Swapping side chains on an antibody against a DUF3551 protein

The target is a DUF3551 domain-containing protein from Burkholderiales, possibly one domain of it: MKRAFWSLVARPLLLASTLATTVVSAGTCPGMPDSQIPAACQSKATAMSQAAYTTVYNAVIQSCAPSGAPNCPYYADQEATKVKNSVYATQYNQCISSGGPC

The starting antibody Fv, numbered sequentially along each chain, is: VH: EVQLVESGGGLVQPGGSLRLSCAASGFTFSDYFMTWVRQAPGKGLEWVSVIFYSGRSYYADSVKGRFTISRHNSKNTLFLQMNSLRAEDTAVYYCARGTKEFAFDVWGQGTTVTVSS VL: DIQMTQSPSSLSASVGDRVTITCRASQSIENYLNWYQQKPGKAPKLLIFAASSLATGAPSRFSGSGSGTDFTLTISSLQPEDFATYYCQQSYNFLPVTFGQGTKLEIK

The two are predicted to dock like this:
Amino acid sequence: MKRAFWSLVARPLLLASTLATTVVSAGTCPGMPDSQIPAACQSKATAMSQAAYTTVYNAVIQSCAPSGAPNCPYYADQEATKVKNSVYATQYNQCISSGGPC
Amino acid sequence: EVQLVESGGGLVQPGGSLRLSCAASGFTFSDYFMTWVRQAPGKGLEWVSVIFYSGRSYYADSVKGRFTISRHNSKNTLFLQMNSLRAEDTAVYYCARGTKEFAFDVWGQGTTVTVSS
Amino acid sequence: DIQMTQSPSSLSASVGDRVTITCRASQSIENYLNWYQQKPGKAPKLLIFAASSLATGAPSRFSGSGSGTDFTLTISSLQPEDFATYYCQQSYNFLPVTFGQGTKLEIK
């Protein structure tokens, strides 16, 4: 199983999940001062990126373990961390551009 | 120039606690998984714990539930919190850097933990 | 858990001798086998990784061979500075990582 394959597969799932969340939660938060928006976006991006980590980690384990490959937890952590970092950057920037997490 | 330096060892009574530190320099700490390995006096090497990039960690059965490995990537530091210490935990504790080939290519000098009444 | 058994526990040899040390895994570990040298009072030093790959800074007189369950570390011409304890370590499974019990090499 190639690392690029797992990253490409995991990213579409995460984007679909974030699009569903965005439809429910789009827009600015009434009453939030502009000075609080970066911290609020950081909090949202952190939560979403951790969820992405867990999803990818479990997906890689489920794919790796049956293949008989050694050290599946190492590869799962490595790929999940890459996706986590990518999701954080995307979600933080989208949140800032939208004027907040709501 | 790649270097790991352990600290925090000492004499402690059974049931006590110690926190070991491992300071890393000369490499991008966040790119590596890290481990603790110990060696009792006159004995061989025993793996203690490993921590991966995300902070996900694993423990030897002999320390599970008593020891906690952690890392602070922005400060290039690895930690081992040791609670409920026992006489059999007496050892030199080494930190080591893991490679993508699953070897430990850089080791610290070790820090000594002595657990006795 | 994967048990690693080294043989012999200790040996004595003369400068210039060819020395072999063996390591056996309780199950196949493919080539996920590393060798370390530890001199008294010092930290271990990586010599061989992936069963046969020479680590950076390790002398070329050291070589590793084997795959599956049986592995050998060879010193082609023993030098006085090779007095040490040698450990094998499997990295096939990090849950747990396991070491051999060590082989003490004494120079006559």

All structures and binding outcomes here are computed predictions, and none comes from an assay.

Each mutant is built on and compared with the template, the best design so far. Light Phe94, in CDR-L3, makes a backbone hydrogen bond with target Asn71. What follows from changing phenylalanine 94 to serine?

Result: The mutant is predicted to bind worse and is dropped. It has no reliable pose, but the ring may help shape the loop beside Asn71.

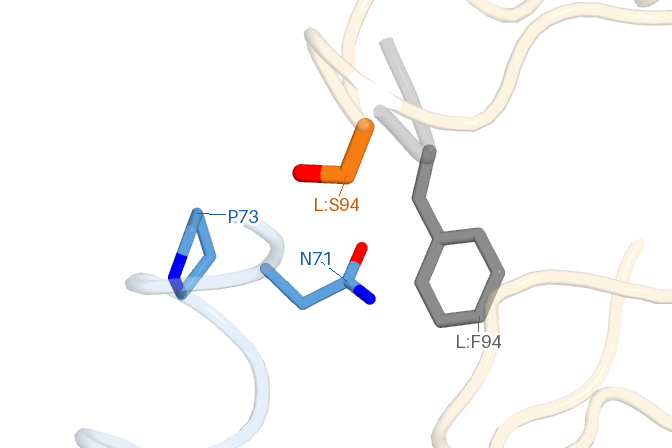
Light phenylalanine 94 to serine near target Asn71 and Pro73, with the old side chain gray, the new one orange and target residues blue. These views use one predicted model apiece and draw its polar contacts as dashes; some don't hold up in repeat predictions, and the text doesn't count them.

Heavy Arg56, in CDR-H2, hydrogen-bonds to target Tyr53 and lies against target Tyr57, while heavy Lys100, in CDR-H3, grazes target Tyr74. What if we change arginine 56 to alanine and lysine 100 to glutamine?

Result: The pair is computed to be unfavorable and is discarded, its placement uncertain. Alanine may be too short for the tyrosines, though either swap could be responsible.

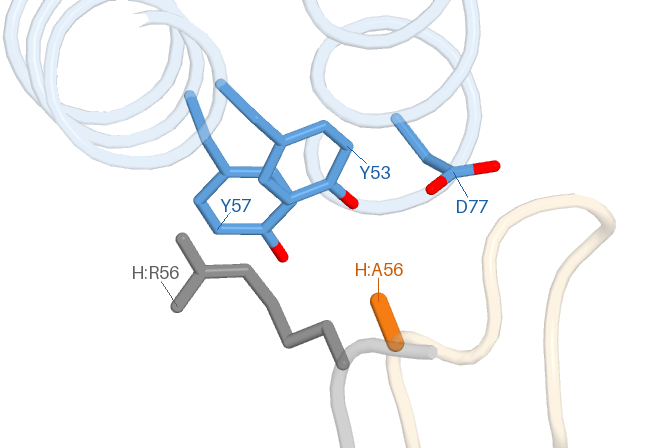
Heavy arginine 56 to alanine, with target Tyr53, Tyr57 and Asp77.

Heavy Tyr53, in CDR-H2, hydrogen-bonds to target Tyr74, rests on Tyr74 and Gln78, and makes a backbone hydrogen bond with Asp77. How does tyrosine 53 to leucine fare?

Result: Predicted to bind better, this mutant becomes the template. Leucine keeps the Asp77 bond and packs against target Gln78 and Thr81, perhaps fitting this helix more easily than a ring. Light Tyr92 gains a backbone bond with target Asn71, while heavy Tyr58 loses its bond to target Tyr57.

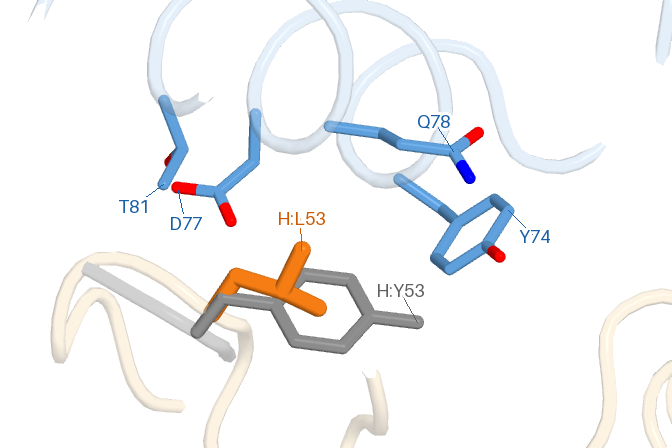
Heavy tyrosine 53 to leucine, with target Tyr74, Asp77, Gln78 and Thr81.

Heavy Phe52 sits against target Pro73, Tyr74 and Asp77, and light Phe94 now touches target Asn71 and Tyr74. What about heavy phenylalanine 52 to histidine with light phenylalanine 94 to asparagine?

Result: The mutant is predicted to bind far worse, lacks a dependable pose and is dropped. Both swaps make a hydrophobic contact more polar, which may be costly, but their effects cannot be separated.

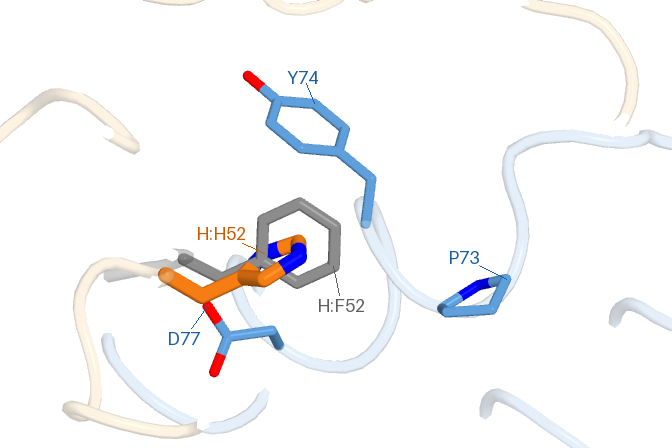
Heavy phenylalanine 52 to histidine, with target Pro73, Tyr74 and Asp77.

Light Tyr92 lies on target Pro70 and makes a backbone bond with Asn71. What does removing its hydroxyl, tyrosine 92 to phenylalanine, do?

Result: Predicted binding is about the same, so tyrosine stays. Both contacts survive amid small shifts elsewhere, suggesting that the hydroxyl contributes little.

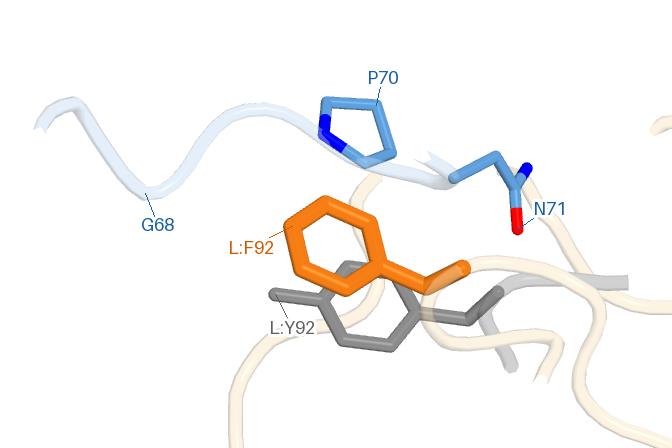
Light tyrosine 92 to phenylalanine, with target Gly68, Pro70 and Asn71.

Heavy Ser54 hydrogen-bonds to target Tyr53 and Asp77 and also packs against that tyrosine. What happens with serine 54 to glycine?

Result: The swap is computed to be favorable and enters the template. Glycine makes backbone bonds with target Asp77 and Thr81; having no side chain probably lets the loop settle against the helix. Heavy Tyr58 regains its bond to target Tyr57, though heavy Arg56 loses its bond to target Tyr53 and heavy Leu53 leaves Thr81.

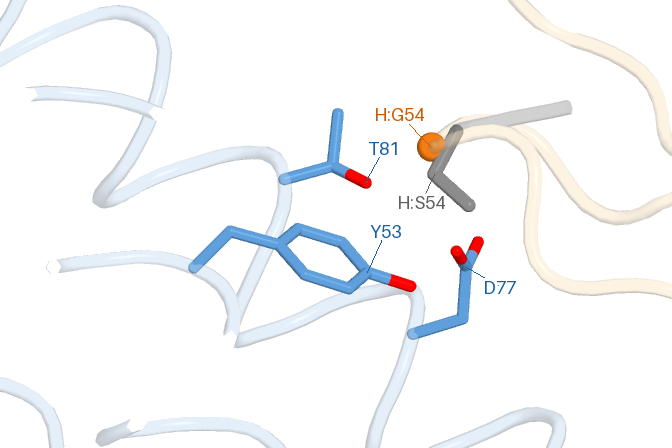
Heavy serine 54 to glycine, with target Tyr53, Asp77 and Thr81.

Heavy Phe102, in CDR-H3, nestles against target Asn71, Tyr74 and Tyr75. Where does phenylalanine 102 to asparagine lead?

Result: This mutant is predicted to bind far worse and is set aside. The antibody docks differently, with the asparagine hydrogen-bonding to target Gln42, target Tyr92 and the backbone of target Pro38. A small amide probably cannot replace a ring anchored against two tyrosines.

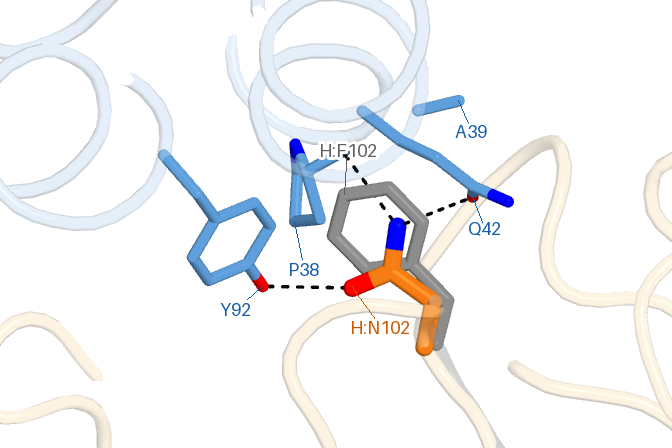
Heavy phenylalanine 102 to asparagine, with the old binder laid onto the new pose near target Pro38, Ala39, Gln42 and Tyr92.

Heavy Leu53 makes its backbone bond with target Asp77, and light Tyr92 covers target Pro70. What comes of heavy leucine 53 to tyrosine plus light tyrosine 92 to lysine?

Result: Together they are computed to be unfavorable, and neither is kept. The tyrosine retains the Asp77 bond, but lysine only brushes Pro70 and Asn71. Undoing the earlier leucine swap and losing a ring against proline could both contribute.

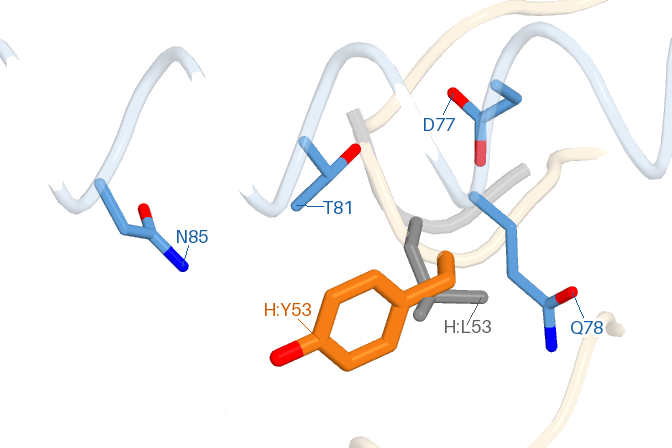
Heavy leucine 53 to tyrosine, with target Asp77, Gln78, Thr81 and Asn85.

Light Asn93, in CDR-L3, makes only glancing contact with target Asn71. What would asparagine 93 to tyrosine do?

Result: The mutant is predicted to bind far worse and is rejected, with no trustworthy pose. So faint a contact does not explain this; the ring may disturb the loop.

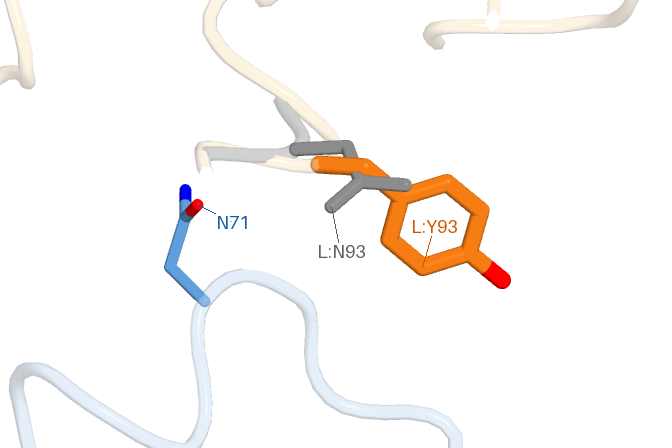
Light asparagine 93 to tyrosine, with target Asn71.

Heavy Glu101, in CDR-H3, has no consistent contact with the target. How does glutamate 101 to tyrosine turn out?

Result: It is computed to be strongly unfavorable, so glutamate remains. No clear pose emerges and contacts offer no explanation, though the glutamate might help position neighboring heavy Phe102.

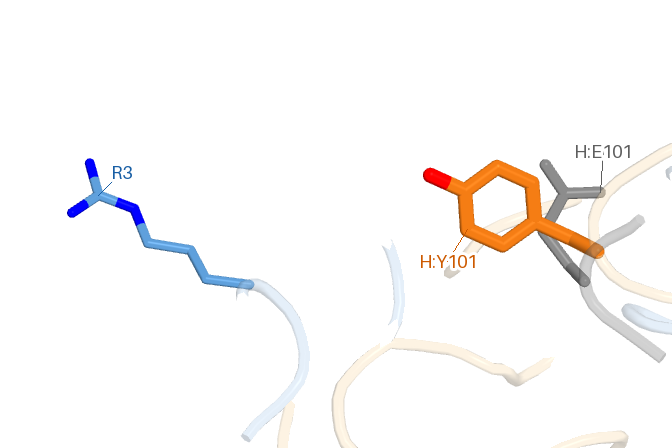
Heavy glutamate 101 to tyrosine, with target Arg3.

Heavy Arg56 now just rests against target Tyr57. What if we change arginine 56 to methionine?

Result: The mutant is predicted to bind better and takes over as template. Methionine packs against target Tyr53 and Tyr57 and makes a backbone bond with the former. Heavy Leu53 regains target Thr81, and heavy Gly54 adds a backbone bond with target Lys84. A long, uncharged side chain seems to suit these rings, consistent with the earlier alanine mutant.

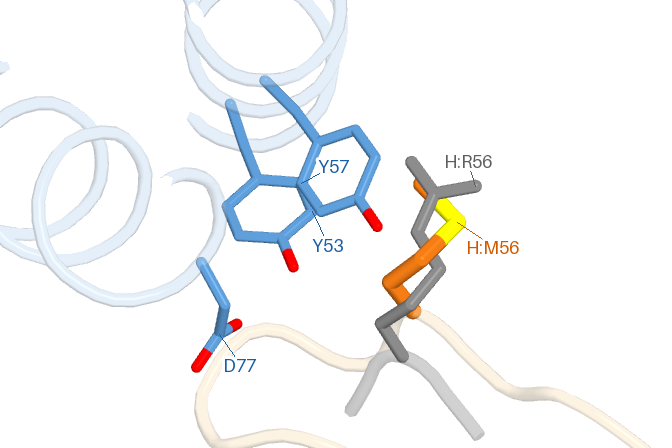
Heavy arginine 56 to methionine, with target Tyr53, Tyr57 and Asp77.

The backbone of heavy Gly54 bonds with target Asp77, Thr81 and Lys84, while light Tyr32, in CDR-L1, leans on target Pro70. What about heavy glycine 54 to serine with light tyrosine 32 to histidine?

Result: This combination is predicted to bind far worse, cannot be placed with confidence and is dropped. Serine may hold the loop off the helix, and histidine may cover the proline less well; the cost cannot be apportioned.

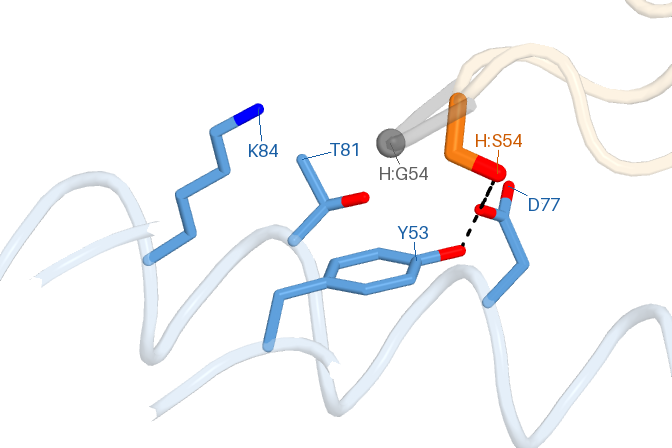
Heavy glycine 54 to serine, with target Tyr53, Asp77, Thr81 and Lys84.

Heavy Gly55 skims target Tyr53 and Asp77. How does the loop respond to glycine 55 to proline?

Result: The swap is computed to be highly unfavorable, and glycine stays. Proline packs against target Tyr53, but heavy Met56 trades its packing there for target Asp77, and heavy Gly54 loses its bond with target Lys84. The rigid ring probably distorts the turn.

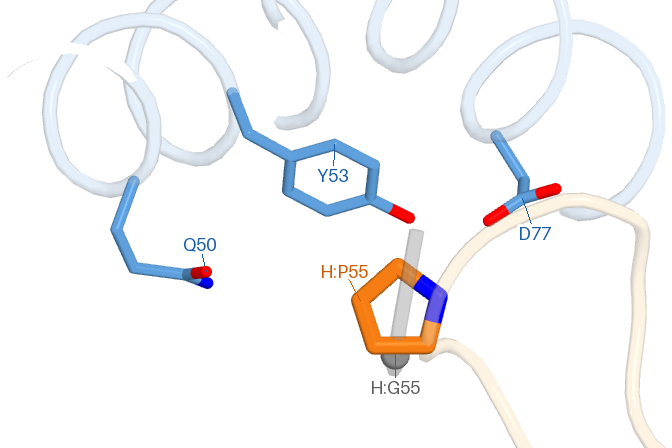
Heavy glycine 55 to proline, with target Gln50, Tyr53 and Asp77.

Heavy Phe33, in CDR-H1, lies against target Tyr74, and light Leu95 now has no lasting target contact. What follows from heavy phenylalanine 33 to tyrosine with light leucine 95 to valine?

Result: The mutant is predicted to bind better, and both swaps join the template. Tyrosine still packs against Tyr74 and valine makes no regular contact, so the contacts neither explain the gain nor single out one swap.

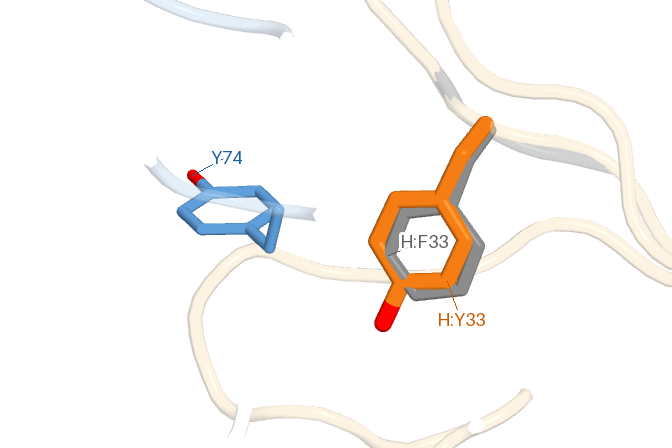
Heavy phenylalanine 33 to tyrosine, with target Tyr74.

Heavy Leu53 touches target Thr81 alongside its backbone bond with Asp77. What does leucine 53 to tryptophan bring?

Result: The mutant is predicted to bind far worse, so leucine stays. Tryptophan keeps the bond and spreads over target Tyr74, Gln78 and Thr81, yet heavy Gly54 loses its bond with target Lys84. As with tyrosine here, bulk probably hinders the loop's fit despite the broader contact.

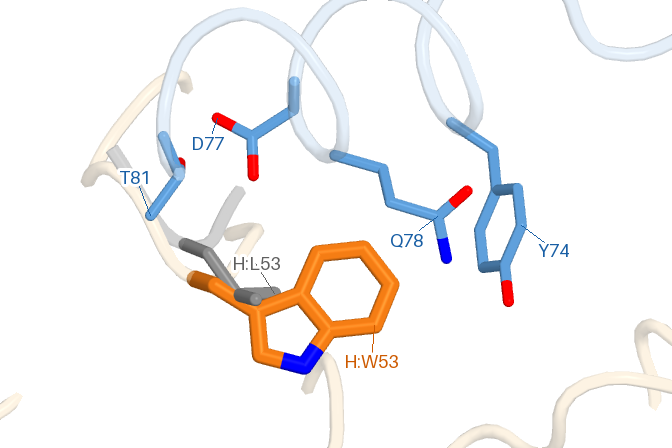
Heavy leucine 53 to tryptophan, with target Tyr74, Asp77, Gln78 and Thr81.

Heavy Gly54 still makes backbone bonds with target Asp77, Thr81 and Lys84. What about glycine 54 to proline?

Result: Computed to be very unfavorable, the swap is discarded, and the pose is uncertain. Proline adds bulk, restricts the backbone and lacks an amide hydrogen, all plausible handicaps where even serine trails glycine.

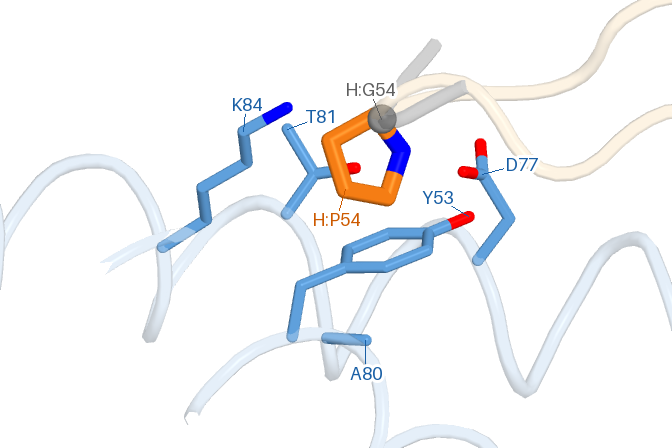
Heavy glycine 54 to proline, with the mutant laid onto the earlier design's pose near target Tyr53, Asp77, Ala80, Thr81 and Lys84.

Heavy Tyr58 hydrogen-bonds to target Tyr57 and rests on target Pro73. How does tyrosine 58 to arginine compare?

Result: This mutant is predicted to bind worse and is not kept. Arginine scarcely reaches Tyr57, and heavy Met56 loses its backbone bond with target Tyr53. Tyrosine probably suits this spot by offering both a ring and a hydroxyl.

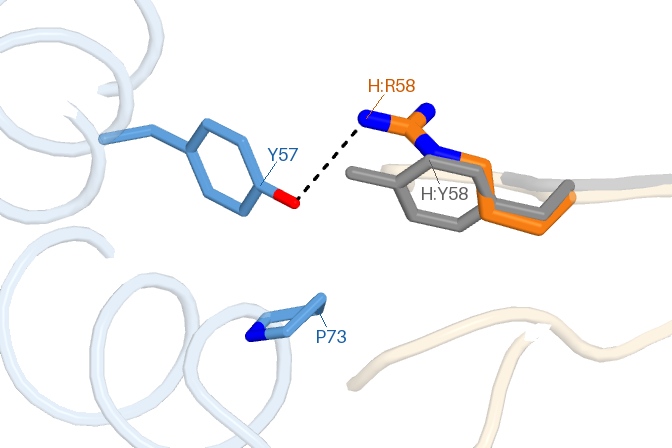
Heavy tyrosine 58 to arginine, with target Tyr57 and Pro73.

Heavy Phe102 remains against target Asn71, Tyr74 and Tyr75. What happens with phenylalanine 102 to leucine?

Result: The swap is computed to be unfavorable, and phenylalanine stays. Leucine keeps Asn71 and Tyr74 but misses Tyr75. Light Tyr92 gains a backbone bond with Asn71, but heavy Gly54 and Met56 lose theirs with target Thr81, Lys84 and Tyr53. Being hydrophobic probably makes leucine less damaging than asparagine, but the ring's reach appears to matter too.

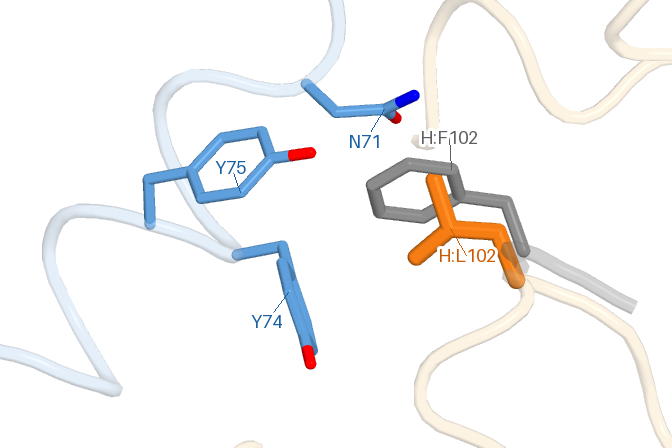
Heavy phenylalanine 102 to leucine, with target Asn71, Tyr74 and Tyr75.

The best design overall carries heavy Tyr33, Leu53, Gly54 and Met56 and light Val95. It has a confidently modelled interface and is predicted to bind far better than the start: VH: EVQLVESGGGLVQPGGSLRLSCAASGFTFSDYYMTWVRQAPGKGLEWVSVIFLGGMSYYADSVKGRFTISRHNSKNTLFLQMNSLRAEDTAVYYCARGTKEFAFDVWGQGTTVTVSS VL: DIQMTQSPSSLSASVGDRVTITCRASQSIENYLNWYQQKPGKAPKLLIFAASSLATGAPSRFSGSGSGTDFTLTISSLQPEDFATYYCQQSYNFVPVTFGQGTKLEIK

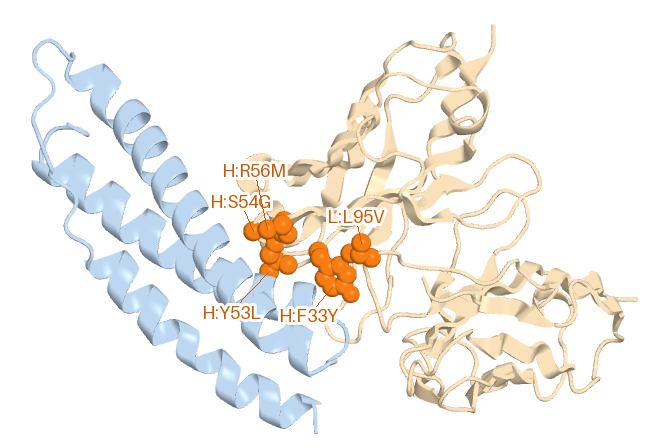
The final complex, with the target pale blue, the binder pale orange and side chains that differ from the start as orange spheres.

So what does this target want? The predictions favor aromatic rings around its Pro73, Tyr74 and Tyr75, supplied by heavy Tyr33, Phe52 and especially Phe102, with heavy Tyr58 bridging to target Tyr57. They favor leucine at heavy 53 and glycines at 54 and 55, apparently bringing the backbone close to target Asp77, Thr81 and Lys84, and methionine at heavy 56 against target Tyr53 and Tyr57. Light Tyr32, Ser91, Tyr92 and Phe94 hold the target loop at Pro70 and Asn71, with phenylalanine serving about equally at 92.

The predictions argue against large rings at heavy 53, proline at heavy 54 or 55, and smaller or charged replacements for the contacting aromatics. They also disfavor tyrosine at light 93 or heavy 101, even though those positions hardly meet the target.